# Swapping side chains on a minibinder for a Clostridium protease

An aspartate with hydrophobic neighbours marks this site on the target, a hydrogenase maturation protease from Clostridium.

Target sequence: MDIKVVGIGNRIMKDDSIGIKVLEELQEDLNNLKTQVIIGETDIEYTLNCINPGDYVIIVDSSFLGINPGEVCTFDLGKLKEFNHKGYSMHQMSLVKILSCFPTDNIKGSLITVEAGEIDFGLELSEELSKDFQQIKMKVLDEIKLKVEEVS

Starting minibinder: MSPLEKMKKIIDKVGEKGNKEIAEKGFKIKKAFEDEPEDEQKIGFFLINKFIQFAFILRALQQ

Predicted complex (target, then binder):
């Protein structure tokens, strides 16, 4: 079983680049954990070509859940529909509708999110995420380490 | 390029590759933001990107 750590997001959308930028800095640490880092961004075809059947996939991405900017959360990809039953913001309702179109049962993977501070066009992180970047990076690494230990 | 034009461009690209169901749902998301201010349309573009990325990745992981 190979473990793939995938950074997705959009570099032109400020904080939507957080997963990409964190993984770019963590590449050496993740190689030492014997995981393969895939910087997928918005390139779906490239990303899918790097993932094989039976792989455990850890996606690192941004979120817009209405929690504190920079907050790191970890979810089981096979249980994303369970979010439907928590108190949600207006944006969470839109995400719930989107995810309901695709079954997630039996997926081997995790989603690690970093809450965006700003949803806006731009190449740089918001000031909120920039000031906390090292803390966010270390928290994401800790979450990845926990998952690697759990599934190894 | 406006947020609506960016949304249309990415959804059209999905449809051109034959992923009709994903493209149709993308256009439904876009339609919800067409009459909204530009700041909300930026959120719409963000959501469409997330939808498309997750739709393809989750479909691939279903194997």
């Amino acid at each position: 079983m190979d473990i793939k750590v995938v950074g997705i997001g959009n570099r032109i959308m400020k904080d939507d680049s957080i997963g990409i930028k964190v993984l770019e800095e963590l590449q050496e640490d993740l190689n030492n954990l014997k995981t393969q880092v895939i910087i997928g961004e918005t390139d779906i075809e490239y990303t899918l070509n790097c993932i094989n059947p039976g792989d455990y996939v850890i996606i690192v991405d941004s979120s817009f859940l209405g929690i504190n900017p920079g907050e790191v959360c970890t979810f089981d990809l096979g249980k994303l529909k369970e979010f439907n039953h928590k108190g949600y913001s207006m944006h969470q309702m839109s995400l719930v509708k989107i995810l309901s179109c695709f079954p997630t049962d039996n997926i081997k993977g995790s989603l690690i999110t970093v809450e965006a501070g700003e949803i806006d066009f731009g190449l740089e992180l918001s000031e909120e995420l920039s000031k906390d970047f090292q803390q966010i990076k270390m928290k994401v690494l800790d979450e990845i380490k926990l998952k690697v230990e759990e599934v190894s | 390029m406006s947020p609506l034009e960016k949304m249309k461009k990415i959804i059209d690209k999905v449809g051109e590759k034959g992923n009709k169901e994903i493209a149709e749902k993308g256009f439904k998301i876009k339609k919800a933001f067409e009459d909204e201010p530009e700041d909300e349309q930026k959120i719409g573009f963000f959501l469409i990107n997330k939808f498309i990325q997750f739709a393809f990745i989750l479909r691939a992981l279903q194997q």

That aspartate is target Asp61, and the 63-residue binder meets the site mainly through its third helix. Every structure and outcome here is computed, not measured. Each step is compared with the parent sequence, the best design so far. Swaps are always in the binder.

## Step 1

Q: Does p.Ala60Lys raise, lower or preserve binding?

A: It raises predicted binding. Binder Ala60, late in helix 3, rests against target Leu48. Lysine reaches both Leu48 and Ile51 and hydrogen-bonds to their backbones, which probably explains the gain. The swap is kept.

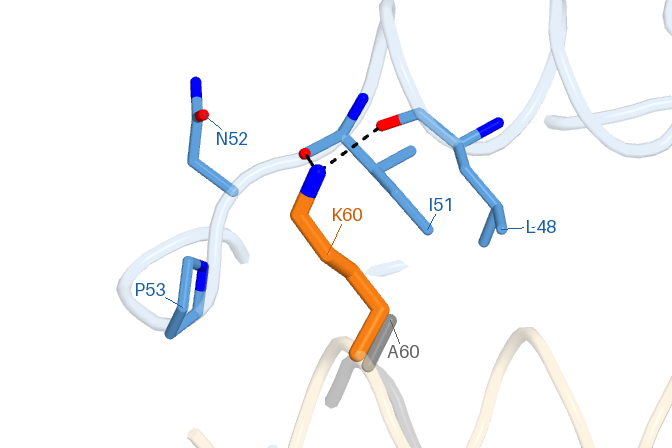
p.Ala60Lys, with the old side chain gray, the new one orange, and target residues including Leu48 and Ile51 blue. In every panel, a dashed line is a polar contact in that particular model; the text goes by what most predictions agree on, which may be fewer bonds.

## Step 2

Q: Would p.Leu47Gln count as affinity-maturing?

A: No, it erodes predicted affinity. Binder Leu47 in helix 3 lies against target His91 and Leu95. Glutamine instead touches target Ile98 and hydrogen-bonds to the Met93 backbone, while helix 1 loses target Phe121. A hydrophobic side chain seems better suited, and leucine stays.

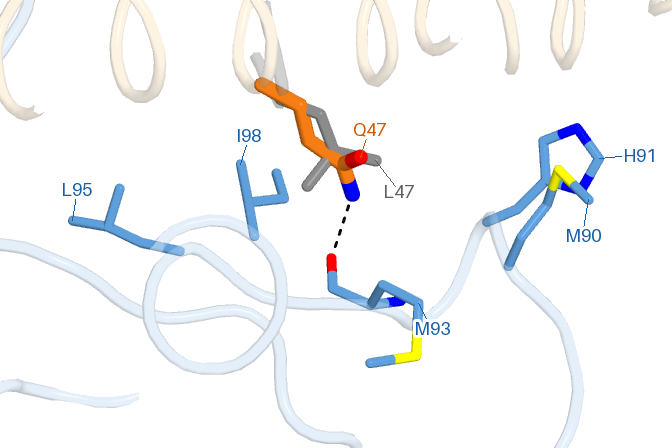
p.Leu47Gln near target His91, Met93, Leu95 and Ile98.

## Step 3

Q: How does p.Pro3Val + p.Lys50Tyr change affinity?

A: It lowers predicted affinity sharply and is discarded. Binder Pro3 in helix 1 touches target Phe121, while Lys50 in helix 3 forms salt bridges with target Asp16 and Asp61. The variant cannot be placed reliably. Tyrosine may fit poorly among those acids, but neither swap is tested alone.

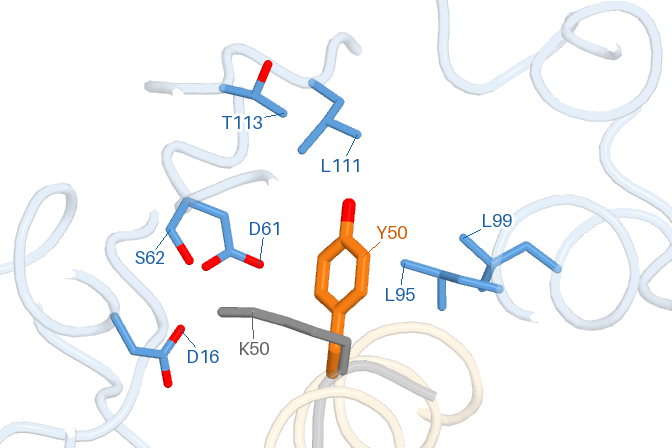
p.Lys50Tyr near target Asp16, Asp61 and Ser62.

## Step 4

Q: Would p.Lys50Gln make a stronger or weaker binder?

A: Neither; predicted binding is comparable. Glutamine gives up both salt bridges but hydrogen-bonds to target Asp61 and the Ser62 backbone, and touches Leu95. Neutral hydrogen bonding apparently can stand in for charge here. The parent sequence keeps lysine.

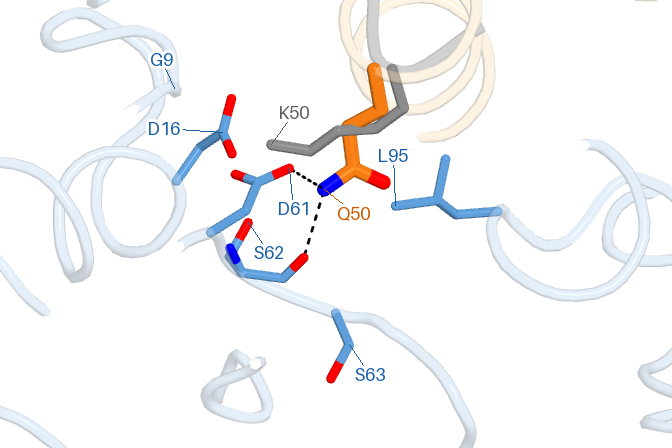
p.Lys50Gln near target Asp61, Ser62 and Leu95.

## Step 5

Q: Does p.Lys17Tyr + p.Phe45Val + p.Asn49Gln + p.Phe51Leu affect binding?

A: It seems to: modelled binding weakens greatly. Binder Tyr17 settles against target Ile44 and Glu45, and binder Gln49 against target Thr42. However, position 45 loses target Met13 and Phe121, and position 51 loses target Phe102. The lost aromatic packing may outweigh the gains. None is kept.

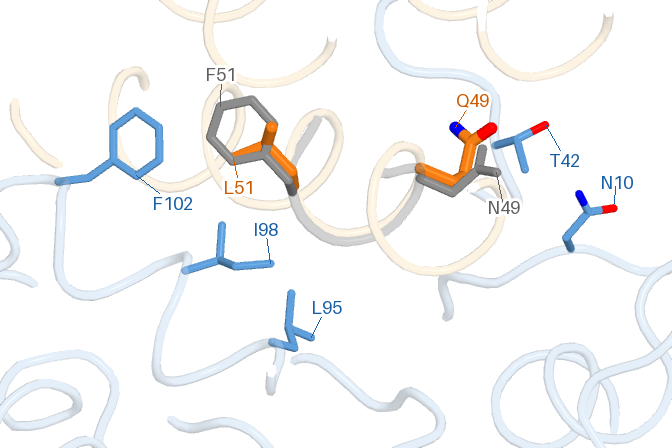
p.Phe51Leu + p.Asn49Gln near target Thr42, Ile98 and Phe102.

## Step 6

Q: In which direction does p.Lys6Met + p.Phe54Arg shift affinity?

A: Upward; predicted affinity rises. Binder Phe54 in helix 3 contacts target Ile59 and Leu111. Arginine lies along Leu99 and Leu111, forms a salt bridge with Asp61 and hydrogen-bonds to the Ser62 backbone, although binder Lys50 loses its bond to that serine. Position 6 touches target Phe121 either way. The new charge pairing is a plausible cause, but is not isolated. Both swaps carry forward.

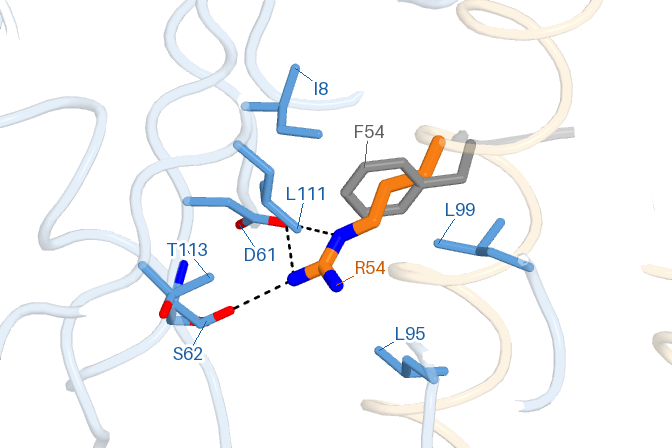
p.Phe54Arg near target Asp61, Ser62, Leu99 and Leu111.

## Step 7

Q: Does p.Glu40Arg + p.Gln53Met + p.Leu58Gln + p.Leu61Gly raise, lower or preserve binding?

A: It lowers predicted binding greatly, leaving no dependable pose, and is dropped. Binder Leu58 and Leu61 both contact target Ile107, and binder Gln53 hydrogen-bonds to the target Glu41 backbone. The swaps remove that chemistry, and glycine may also loosen helix 3.

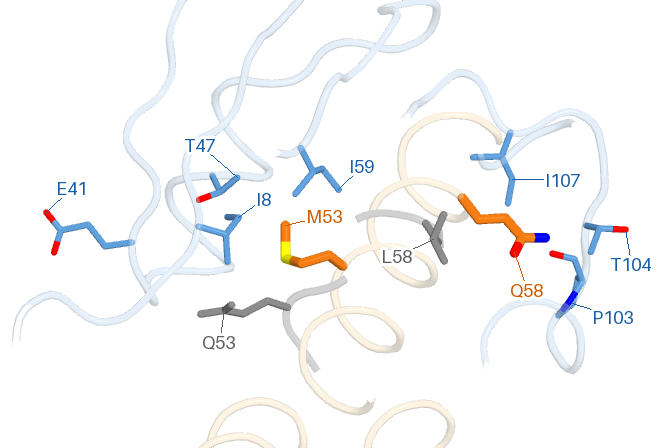
p.Gln53Met + p.Leu58Gln near target Ile8, Glu41 and Ile107.

## Step 8

Q: Would p.Phe33Tyr + p.Glu36Arg + p.Phe46Leu + p.Lys50Leu mature affinity?

A: No, predicted affinity erodes severely, and the binder's placement becomes uncertain. Leucine at 50 offers target Asp16 and Asp61 neither charge nor hydrogen bonds. That may contribute, though the other swaps cloud the cause. The parent sequence stands.

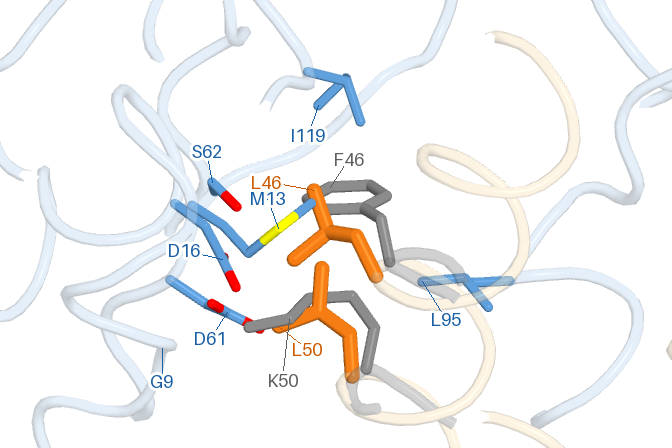
p.Phe46Leu + p.Lys50Leu, overlaid on the earlier pose, near target Asp16, Asp61 and Ile119.

## Step 9

Q: How does p.Glu21Ala + p.Phe33Arg + p.Glu36Met + p.Ala55Gly change affinity?

A: Computed affinity falls steeply, with no convincing complex. In the parent sequence, which is retained, binder Phe33 meets target His91 and binder Ala55 meets target Phe102. A charge in place of the ring, or glycine within helix 3, could disturb that packing.

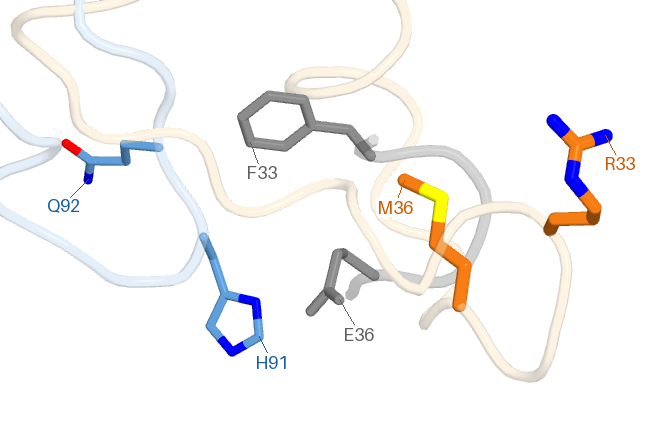
p.Phe33Arg + p.Glu36Met, overlaid on the earlier pose, near target His91 and Gln92.

## Step 10

Q: Would p.Phe46Val + p.Asn49Gln + p.Ala55Ser + p.Leu58Ile make a stronger or weaker binder?

A: Stronger, by prediction. Binder Gln49 hydrogen-bonds to target Asn10, where the shorter asparagine has no lasting partner. Binder Val46 keeps target Asp16 and Phe64, gains Met13 and releases Ser62, Ser63 and Ile119. Binder Ser55 still meets target Phe102, and position 58 now only grazes the surface. Binder Lys50 regains its hydrogen bond to target Ser62, perhaps because valine leaves more room. All four swaps carry forward, and none can be singled out.

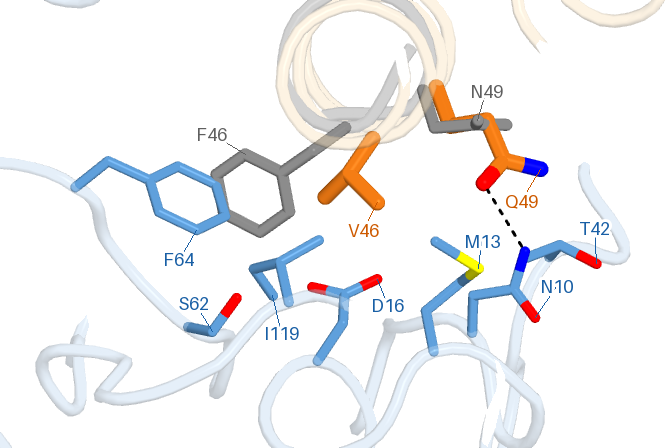
p.Phe46Val + p.Asn49Gln near target Asn10, Met13, Asp16 and Phe64.

## Step 11

Q: Does p.Ile52Ala + p.Phe56Leu + p.Lys60Pro + p.Gln63Asp affect binding?

A: It seems to: predicted binding weakens drastically, and no reliable pose emerges. Proline cannot reproduce binder Lys60's hydrogen bonds to target Leu48 and Ile51 and may break helix 3, though the other swaps could contribute. The set is discarded.

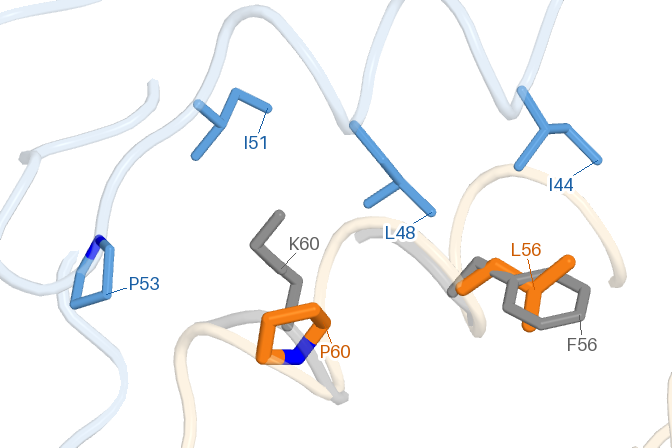
p.Lys60Pro + p.Phe56Leu near target Ile44, Leu48 and Ile51.

## Step 12

Q: Which way does p.Asn19Phe shift affinity?

A: Downward; predicted affinity drops sharply. This binder loop position has no stable target contact before or after. Contacts with target Phe121 and Pro53 vanish elsewhere and others appear, which does not explain so large a loss. Asparagine stays.

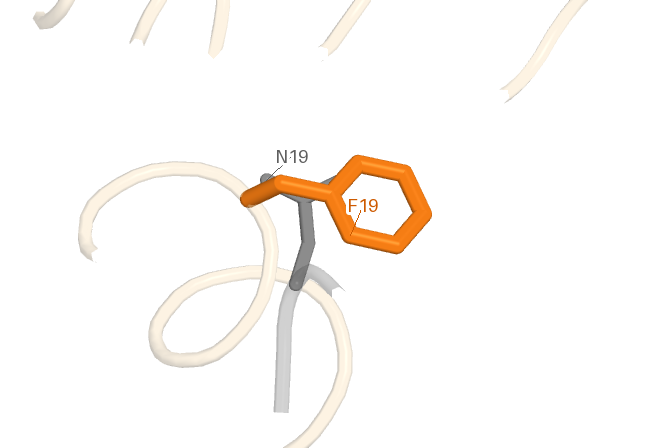
p.Asn19Phe, with no target residue near enough to draw.

## Step 13

Q: Does p.Glu36Asp + p.Lys42Tyr + p.Leu47Ile + p.Phe56Lys raise, lower or preserve binding?

A: It lowers modelled binding greatly, leaves the pose unresolved and is dropped. Tyrosine cannot keep binder Lys42's salt bridge with target Asp120, and lysine at 56 puts a charge where phenylalanine covers target Ile44 and Leu48. Either could matter.

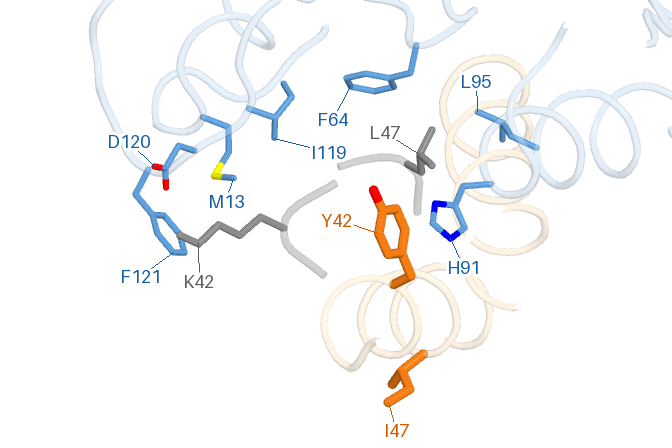
p.Lys42Tyr + p.Leu47Ile, overlaid on the earlier pose, near target Phe64, Leu95 and Asp120.

## Step 14

Q: Would p.Glu21Asp + p.Phe56Ala count as affinity-maturing?

A: No, predicted affinity stays flat. Binder position 21 has no consistent partner either way. Alanine at 56 loses target Ile44 but keeps Leu48, suggesting the ring is dispensable. Neither swap is kept.

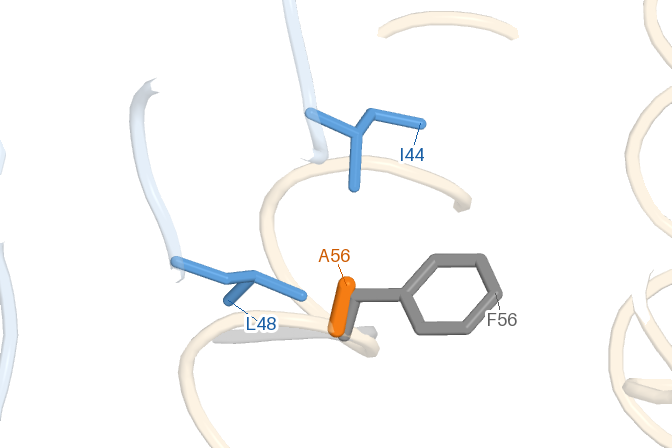
p.Phe56Ala near target Ile44 and Leu48.

## Step 15

Q: How does p.Lys25Gln + p.Leu47Phe + p.Gln53Ala + p.Phe56Leu change affinity?

A: It leaves predicted affinity about unchanged. Binder Phe47 adds target Leu99, while alanine at 53 loses the bond to target Glu41 and most of its packing. Binder Leu56 preserves the ring's contacts, and position 25 remains marginal. Gains and losses may cancel; the parent sequence stands.

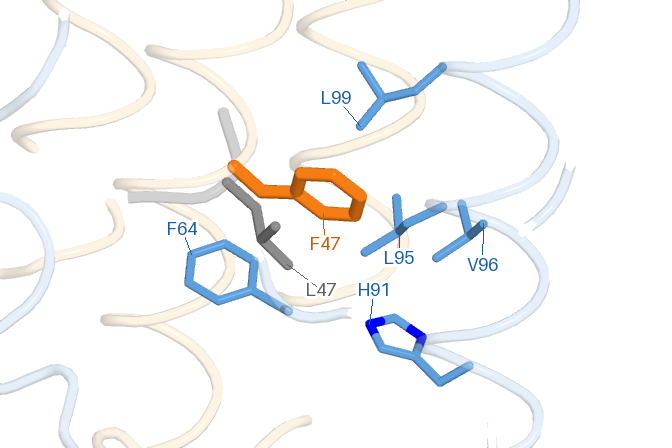
p.Leu47Phe near target Phe64, Leu95 and Leu99.

## Step 16

Q: Would p.Lys28Glu make a stronger or weaker binder?

A: Neither; computed binding is comparable. This helix 2 position makes no lasting target contact, which probably explains why it tolerates charge reversal, although binder Arg54 loses its bond to target Ser62. Lysine stays.

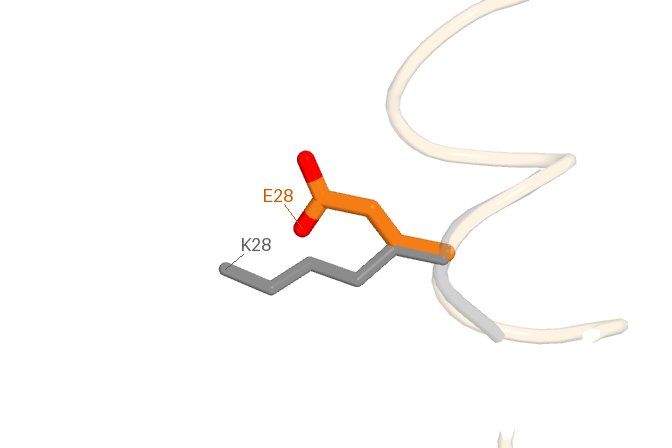
p.Lys28Glu, with no target residue near enough to draw.

## Step 17

Q: Does p.Glu40Leu + p.Val46Ile + p.Ile58Val + p.Lys60Glu affect binding?

A: It seems to: predicted binding weakens greatly, with no trustworthy placement. Glutamate cannot donate binder Lys60's hydrogen bonds to the target backbone, and isoleucine at 46 adds bulk beside target Asp16 and Phe64. Their effects cannot be separated, and nothing is kept.

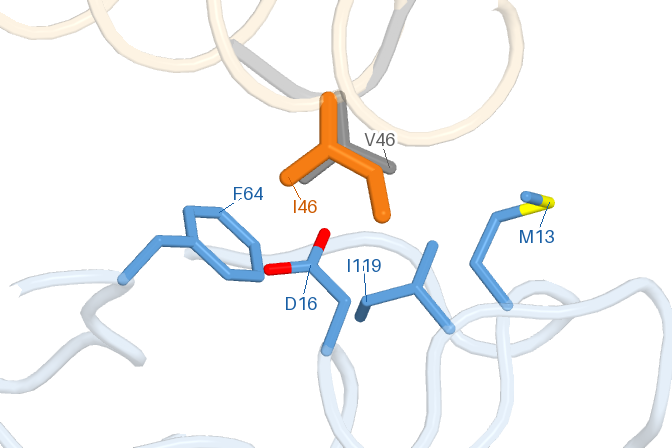
p.Val46Ile, overlaid on the earlier pose, near target Met13, Asp16 and Phe64.

## What this target wants

The best design comes from step 10, and its predicted binding is far better than the starting design's. It carries p.Lys6Met + p.Phe46Val + p.Asn49Gln + p.Phe54Arg + p.Ala55Ser + p.Leu58Ile + p.Ala60Lys.

Final sequence: MSPLEMMKKIIDKVGEKGNKEIAEKGFKIKKAFEDEPEDEQKIGFVLIQKFIQRSFIIRKLQQ

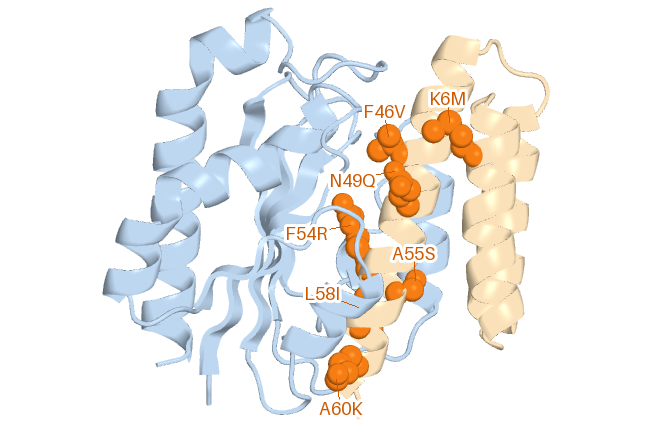
The final complex, target pale blue and binder pale orange, with side chains changed from the start as orange spheres.

The predictions favor a third helix that offers positive charges and hydrogen-bond donors to the target's acids and backbone. Binder Lys50 and Arg54 converge on target Asp61, with glutamine tolerated at 50. Binder Lys42 pairs with target Asp120, and binder Gln49 reaches target Asn10. Lysine at 60, the only gain shown by a single swap, bonds to the backbone of target Leu48 and Ile51.

Around these, they favor hydrophobic packing: leucine or phenylalanine at 47 against target Phe64 and Leu95, phenylalanine at 51 against Ile98 and Phe102, and leucine at 61 against Val57 and Ile107. Binder position 56 accepts smaller nonpolar side chains.

They disfavor glutamine at binder position 47 and phenylalanine at 19. Combined swaps suggest, less firmly, avoiding tyrosine or leucine at 50, glutamate at 60, and proline or glycine within helix 3.